The binder covers a surface of a Streptomyces LysR substrate-binding domain-containing protein that is built around a largely hydrophobic β-strand, with loops, helices and other strands adding nonpolar and charged side chains on either side. The starting design, a 75-residue minibinder, pairs its fourth strand with that target strand and sets its helix and loops against the surroundings.

Target sequence: MVVQLRQAAVFDIRQALREGTVDLAVVALDRQQQRGLVTRLRAREEMVLVASPRRSLTTNGAEDTVDLADIAELPQVEFTPGWAIRDAADRAFRAAGVERATTFEVNDIVAASELVRAGLGVCIMPPTGSHRFPDLATYRFARHAPSWQVIVVRPPGEPPAAVAALLRHIT

Starting binder sequence: SVSDFDPDALKPGETYRYRTEDGDEAIIERDSPYEATVTLRLADGSVVRIFVFLDFLQRLLRWVDRFFRALARQR

Predicted complex (target, then binder):
């Protein structure tokens, strides 16, 4: 049952692209999942930590950087399993050999921000998300920064004209 | 603009429709807590179907907004 939310939807992006029921996908796929598809964009992003400005954090020499090990003891506000942001956090903690306790699970970034604002935990999120909450403190990671690749994929062959036109605006 | 759409306003299973003055339309369906489908129906009858992780939905909508603006300028 561990992966049932993703698999229970029975959505197979590779098959949908092959069948033409989907023209493009904007996802985070690993290299093997990308096989047989045309990757139009691949952008790597590092996450940041968002915390209440009133919370004192152990910083790693630079005022706005933290270590995963130091923040792992704090209550974590996390997205539920199935979110790409959750997968990125899980990979980073695993790579660092650091365990953490999840205190809250959310399915939207506004809910995450409210818990952080209330001082109930800290949250790993992409910079584009953290910019929505300028009242919160933002920290970069010194090592093992959670990261993902944003990719745009399509089936091989000549794309329809409307798809090609849209692709010119994906940067 | 479609890039002003707040994904958090849409529950799983719900749909939001955005239409430009020129007749281009974006239909946003939240299929699950973390997945969405965006269908573009252009004024010329073309359809583009996009699958997107919710993590990336706002970014996609910014791209679509630029695309719709470009189409409007060509008319």
């Amino acid at each position: 049952m561990v992966v049932q939310l993703r698999q229970a939807a029975v959505f197979d992006i590779r098959q949908a692209l092959r069948e033409g029921t989907v023209d493009l996908a904007v996802v985070a796929l690993d290299r093997q999942q990308q096989r047989g598809l045309v990757t139009r964009l691949r952008a790597r992003e590092e996450m940041v930590l968002v915390a209440s400005p009133r919370r004192s954090l152990t910083t790693n020499g630079a005022e706005d950087t933290v270590d995963l090990a130091d923040i792992a003891e704090l209550p974590q506000v996390e997205f539920t399993p199935g979110w790409a942001i959750r997968d990125a956090a899980d990979r980073a903690f695993r790579a660092a050999g650091v365990e953490r306790a999840t205190t809250f699970e959310v399915n939207d970034i506004v809910a995450a921000s409210e818990l952080v604002r209330a001082g109930l935990g800290v949250c790993i999120m992409p910079p584009t998300g953290s910019h929505r909450f300028p009242d919160l403190a933002t920290y970069r990671f010194a090592r093992h920064a959670p990261s993902w690749q944003v990719i745009v994929v399509r089936p091989p062959g000549e794309p329809p004209a409307a798809v090609a036109a849209l692709l010119r605006h994906i940067t | 603009s479609v890039s002003d759409f707040d994904p958090d306003a849409l529950k799983p299973g719900e749909t939001y429709r955005y239409r430009t003055e020129d007749g281009d339309e974006a239909i946003i369906e939240r299929d699950s807590p973390y997945e969405a489908t965006v269908t573009l129906r252009l004024a010329d009858g073309s359809v583009v179907r996009i699958f997107v992780f919710l993590d990336f939905l706002q970014r996609l909508l910014r791209w679509v907004d630029r695309f719709f603006r470009a189409l409007a300028r060509q008319r």

All structures and binding outcomes here are computed rather than measured. Each mutant carries one or more swaps in the binder and is made from, and compared with, the best design so far, called the incumbent.

## Mutant 1: Y34→S

Following Y34→S, the target is predicted to be bound better than by the starting design. In this binder loop, tyrosine lies against target L5, G82 and W83. Serine gives up L5, stays against W83 and hydrogen-bonds to the G82 backbone. A small side chain probably fits this target loop more comfortably. The mutant becomes the incumbent.

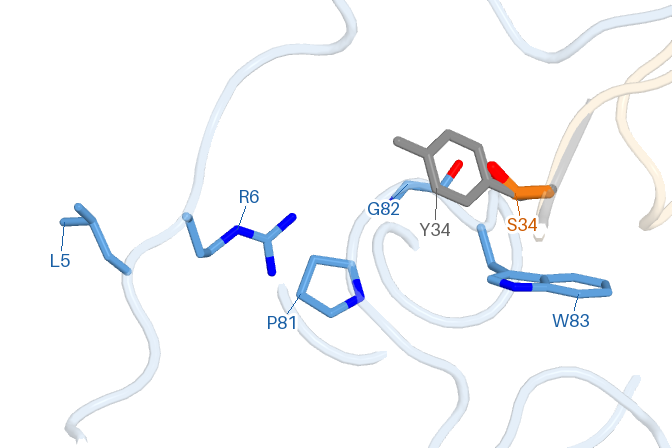
Y34→S, with the old side chain in gray, the new one in orange and target residues, including L5, G82 and W83, in blue. These views use one predicted model apiece and draw its polar contacts as dashes; the text goes by what most predictions agree on, which may be fewer bonds.

## Mutant 2: F56→W + R66→P

Variant F56→W + R66→P is modelled as a compromised binder. The larger ring at helix position 56 leaves target V27, A28, A84 and W148 for R42, A43 and E45. Proline loses the arginine's hydrogen bonds to target T171 and the H169 backbone, and may also strain the helix. Either swap could be responsible, and neither is kept.

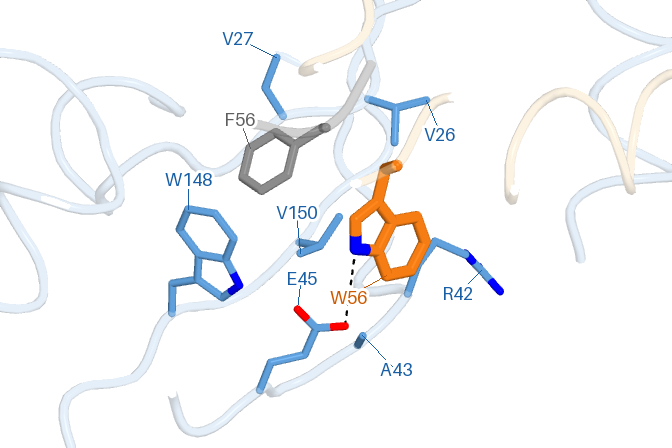
F56→W among target V26, R42, E45, W148 and V150.

## Mutant 3: R30→M + L60→N

With R30→M + L60→N on the binder, predicted binding is down against the incumbent. Methionine cannot replace the hydrogen bond from binder R30, on the second strand, to the target N107 backbone. Helix position 60 only grazes the target as either leucine or asparagine. The binder shifts, and its S34 leaves target G82 and W83. The share of each swap is unclear, and both are dropped.

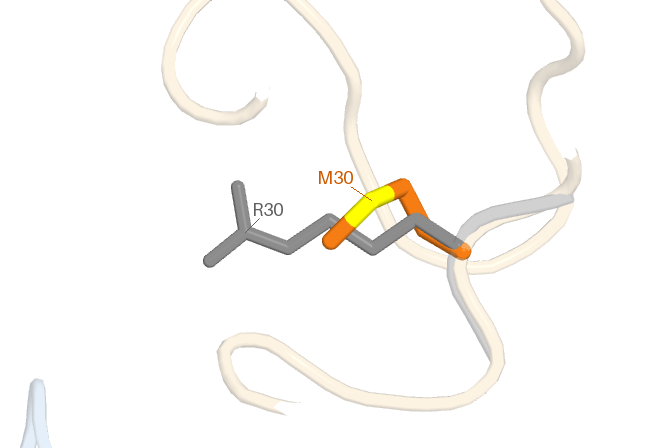
R30→M, with the old binder laid onto the new pose and no target residue near enough to draw.

## Mutant 4: E35→M

It seems from the prediction that the E35→M mutant binds about as strongly as the incumbent. This third-strand position only brushes target A9 before and after, so removing its charge probably matters little to the interface. The incumbent stays.

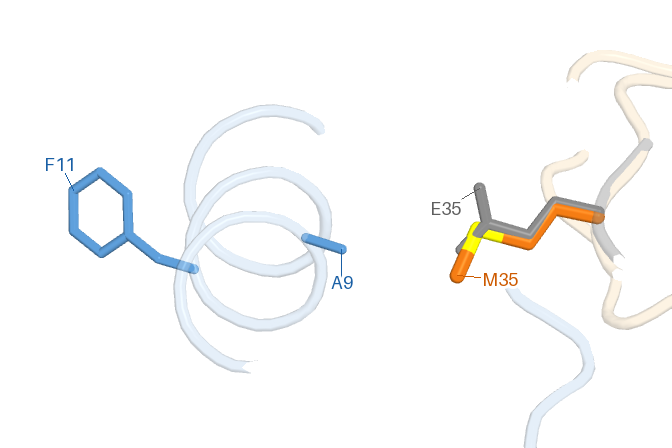
E35→M near target A9 and F11.

## Mutant 5: V52→E

Following V52→E, the target is expected to be bound far worse than by the incumbent. Valine, in the binder's pairing strand, rests against target V26, which glutamate hardly reaches. A charge is probably costly in this nonpolar spot, and glutamate favors strands less than valine does. Binder R49 gains a salt bridge to target D23, but the contacts with target N107 and G82 are lost. Valine stays.

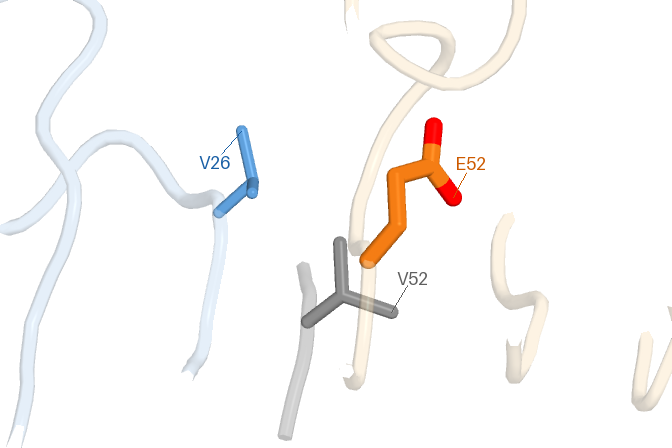
V52→E beside target V26.

## Mutant 6: R30→E

Variant R30→E behaves in the prediction as a weaker binder. Glutamate cannot donate arginine's hydrogen bond to the target N107 backbone and only skims target R132. Binder P33 moves from target N107 to R132, while binder D8 loses a salt bridge to R132 and binder S34 its bond to target G82. This suggests that arginine helps hold the nearby loop in place. The swap is discarded.

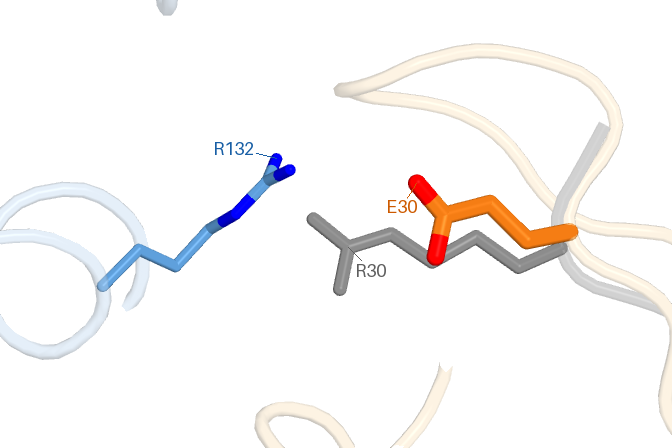
R30→E near target R132, with the old binder laid onto the new pose.

## Mutant 7: V64→I

V64→I on the binder leaves computed binding level with the incumbent. Valine at this helix position makes only glancing contact with target L166, and the slightly larger isoleucine does no more. Valine is retained.

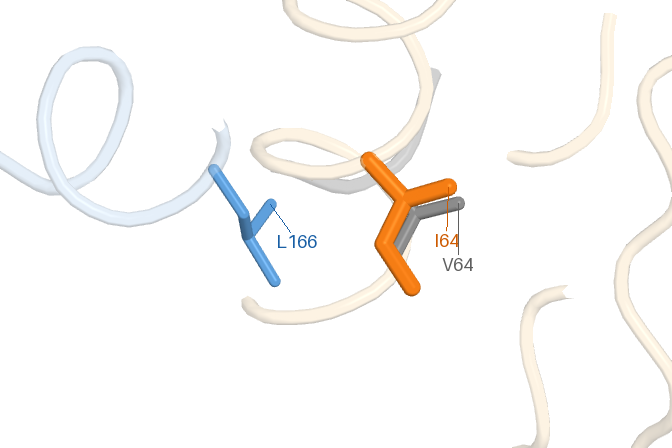
V64→I beside target L166.

## Mutant 8: R59→M + W63→D

The R59→M + W63→D mutant appears, as modelled, to bind more strongly than the incumbent. At helix position 59, methionine gives up a salt bridge to target E45, keeps V150 and adds contact with R42 and A43. One turn along, aspartate sheds tryptophan's contacts with target V26, L41 and V152, keeps I170 and forms a salt bridge to R42. Binder L40 and I50 also settle against target L166.

The swaps may complement each other around target R42, one offering nonpolar surface and the other an opposite charge, but neither is tested alone. Both join S34 in the new incumbent.

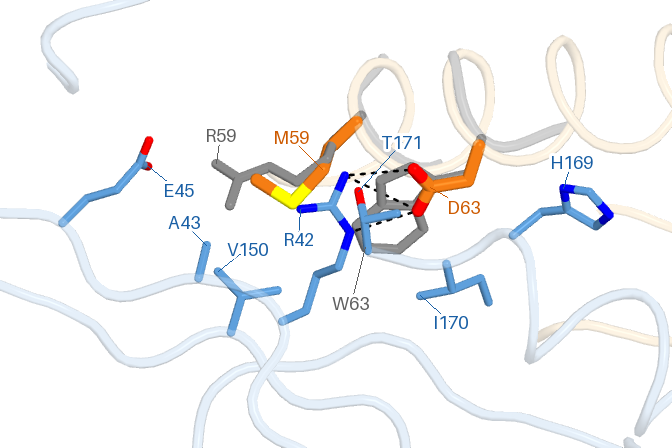
R59→M + W63→D with target R42, A43, E45, V150 and I170.

## Mutant 9: S34→V

Following S34→V, predicted binding is far worse than the incumbent's. Serine's contacts with target G82 and W83 vanish, and valine finds no lasting partner. Binder R30 and P33 also leave target N107, and binder L54 leaves target W83. Since tyrosine too fares worse than serine, the likely problem is fit, with a branch next to the backbone especially awkward. Serine stays.

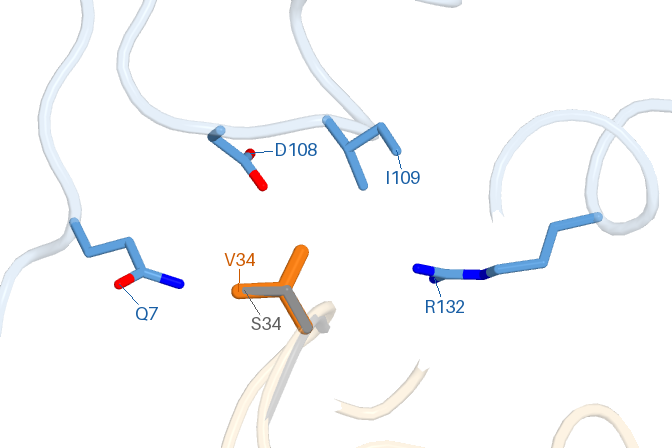
S34→V with target Q7, D108, I109 and R132, the old binder laid onto the new pose.

## Mutant 10: R49→M + F67→Y

Variant R49→M + F67→Y is predicted to be equivalent to the incumbent. Strand position 49 loses contact with target V22 but still hydrogen-bonds to D23 and L24, since it does so through its backbone. In the helix, tyrosine preserves the ring's contacts with target A165, L166 and H169 and adds a hydrogen bond to the A162 backbone. With no net gain, neither swap is kept.

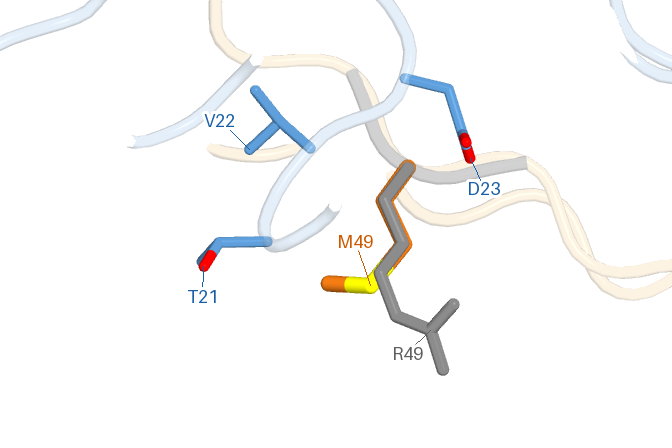
R49→M alongside target T21, V22 and D23.

## Mutant 11: S34→A + F53→Y

With S34→A + F53→Y on the binder, modelled binding is flat against the incumbent. Alanine lacks serine's hydrogen bond but nestles against target G82 and W83. Tyrosine keeps the strand's backbone pairing with target V26 and its contact with V27, adding I13 and A28. Small size may therefore matter more than the hydroxyl at binder position 34, although the tyrosine could be offsetting a loss. The incumbent stands.

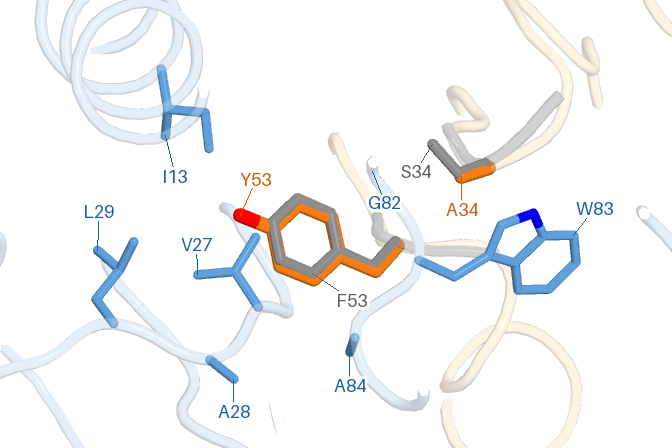
S34→A + F53→Y with target I13, V27, A28, G82 and W83.

## Mutant 12: V47→R

It seems from the computation that V47→R binds about as strongly as the incumbent. Both side chains at this fourth-strand position lie at the fringe of target D23, and arginine forms no salt bridge despite the opposite charge. The swap is not carried forward.

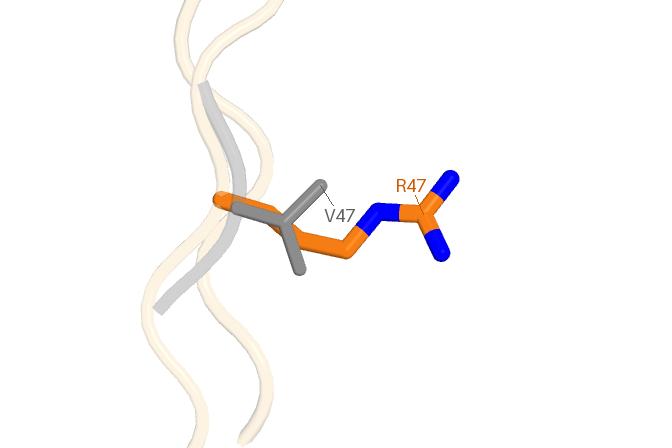
V47→R, with no target residue near enough to draw.

## Mutant 13: R30→Q

Following R30→Q, the target is predicted to be bound worse than by the incumbent. The hydrogen bond to the target N107 backbone goes, and glutamine merely brushes target R132. Binder P33 again moves to R132, and binder S34 leaves target G82 and W83. Because glutamine is neutral, negative charge alone cannot explain the losses at this position. Arginine's long reach as a hydrogen-bond donor is a likelier explanation, and it stays.

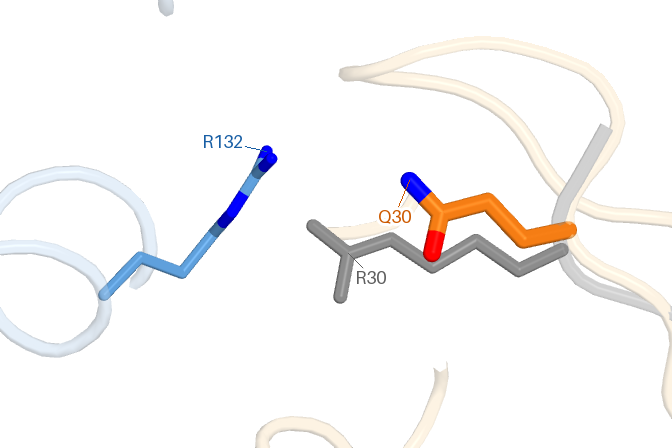
R30→Q near target R132, with the old binder laid onto the new pose.

## Mutant 14: E35→Q

Variant E35→Q is computed to bind on a par with the incumbent. Acid and amide alike scarcely reach target F11, although binder S34 gains some packing against target G82. As with methionine, the result suggests that this position is peripheral. Glutamate remains.

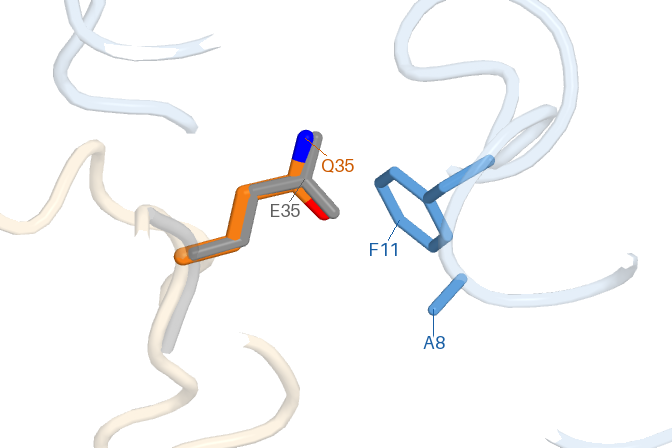
E35→Q near target A8 and F11.

## Mutant 15: F56→Y

F56→Y on the binder sends predicted binding far below the incumbent's. Tyrosine hydrogen-bonds to target E45 but loses phenylalanine's contacts with target A28, A84 and W148. Binder D55 ends up near the like charge of E45, and the contacts with target N107 and G82 break. Tryptophan also turned toward E45, which suggests that this hydrophobic pocket suits a plain phenyl ring and displaces larger, more polar ones. Phenylalanine stays.

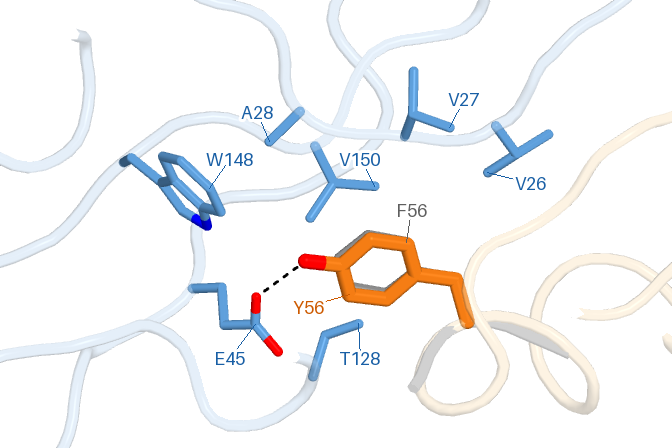
F56→Y among target V26, A28, E45, W148 and V150.

## Mutant 16: D55→I + R66→T

The D55→I + R66→T mutant appears in the prediction to bind less strongly than the incumbent. Aspartate, early in the binder helix, hydrogen-bonds to the backbone of target A84 and I85. Isoleucine cannot, and lies against target P126 and W148. Threonine touches target H169 but loses arginine's hydrogen bonds to H169 and T171. Both swaps remove polar links, so either may account for the decline, and neither is kept.

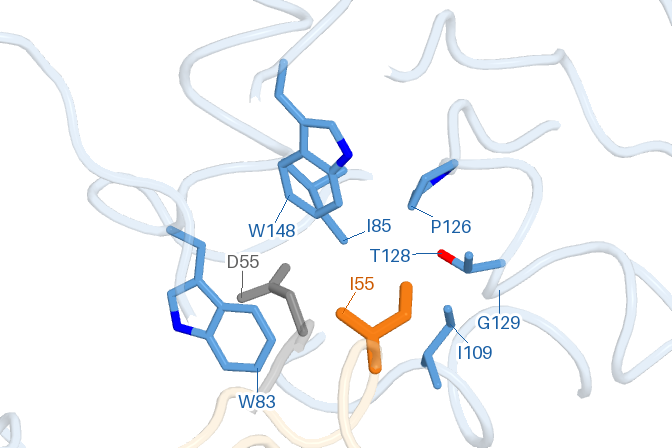
D55→I with target W83, I85, P126 and W148.

## Mutant 17: D8→E

Following D8→E, the target is expected to be bound about as well as by the incumbent. The longer side chain reaches from its loop to touch target D108 and I109 and hydrogen-bond to the I109 backbone. It remains near the negative charge of D108, which may cancel the benefit. The swap is not adopted.

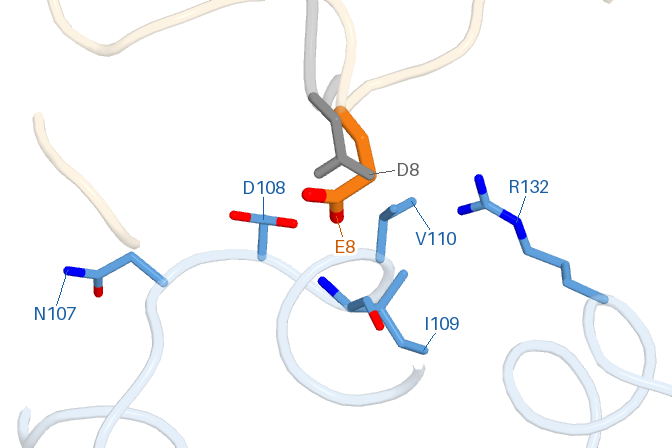
D8→E near target N107, D108, I109 and R132.

## The final design and what the target favors

The best design is mutant 8, which carries Y34→S + R59→M + W63→D. It is predicted to bind far better than the starting design, and its interface is modelled with confidence.

Final binder sequence: SVSDFDPDALKPGETYRYRTEDGDEAIIERDSPSEATVTLRLADGSVVRIFVFLDFLQMLLRDVDRFFRALARQR

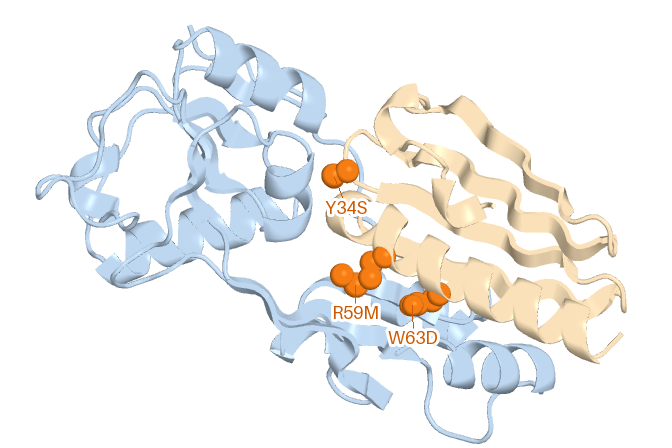
The final complex, with the target in pale blue, the binder in pale orange and the changed side chains S34, M59 and D63 as orange spheres.

The predictions favor a binder whose residues 49 to 53 pair through their backbone with target D23, L24 and V26, with hydrophobic side chains at 50 to 53, notably V52. On the binder helix, they favor phenylalanine at 56 for the pocket lined by target A28, A84 and W148, and the combination of M59 and D63 beside target R42. Binder D55 and R66 supply hydrogen bonds that seem worth preserving, though neither is changed alone. Against the target's loops, the preferred binder residues are arginine at 30, reaching target N107, and a small residue at 34, serine or perhaps alanine, beside target G82 and W83.

The swaps tried at binder positions 8, 35, 47 and 64 make little predicted difference, as do methionine at 49 and tyrosine at 53 or 67 in their paired mutants. The predictions advise against a negative charge at 52, a hydroxyl or probably extra bulk at 56, a β-branched or large residue at 34, and replacing the arginine at 30.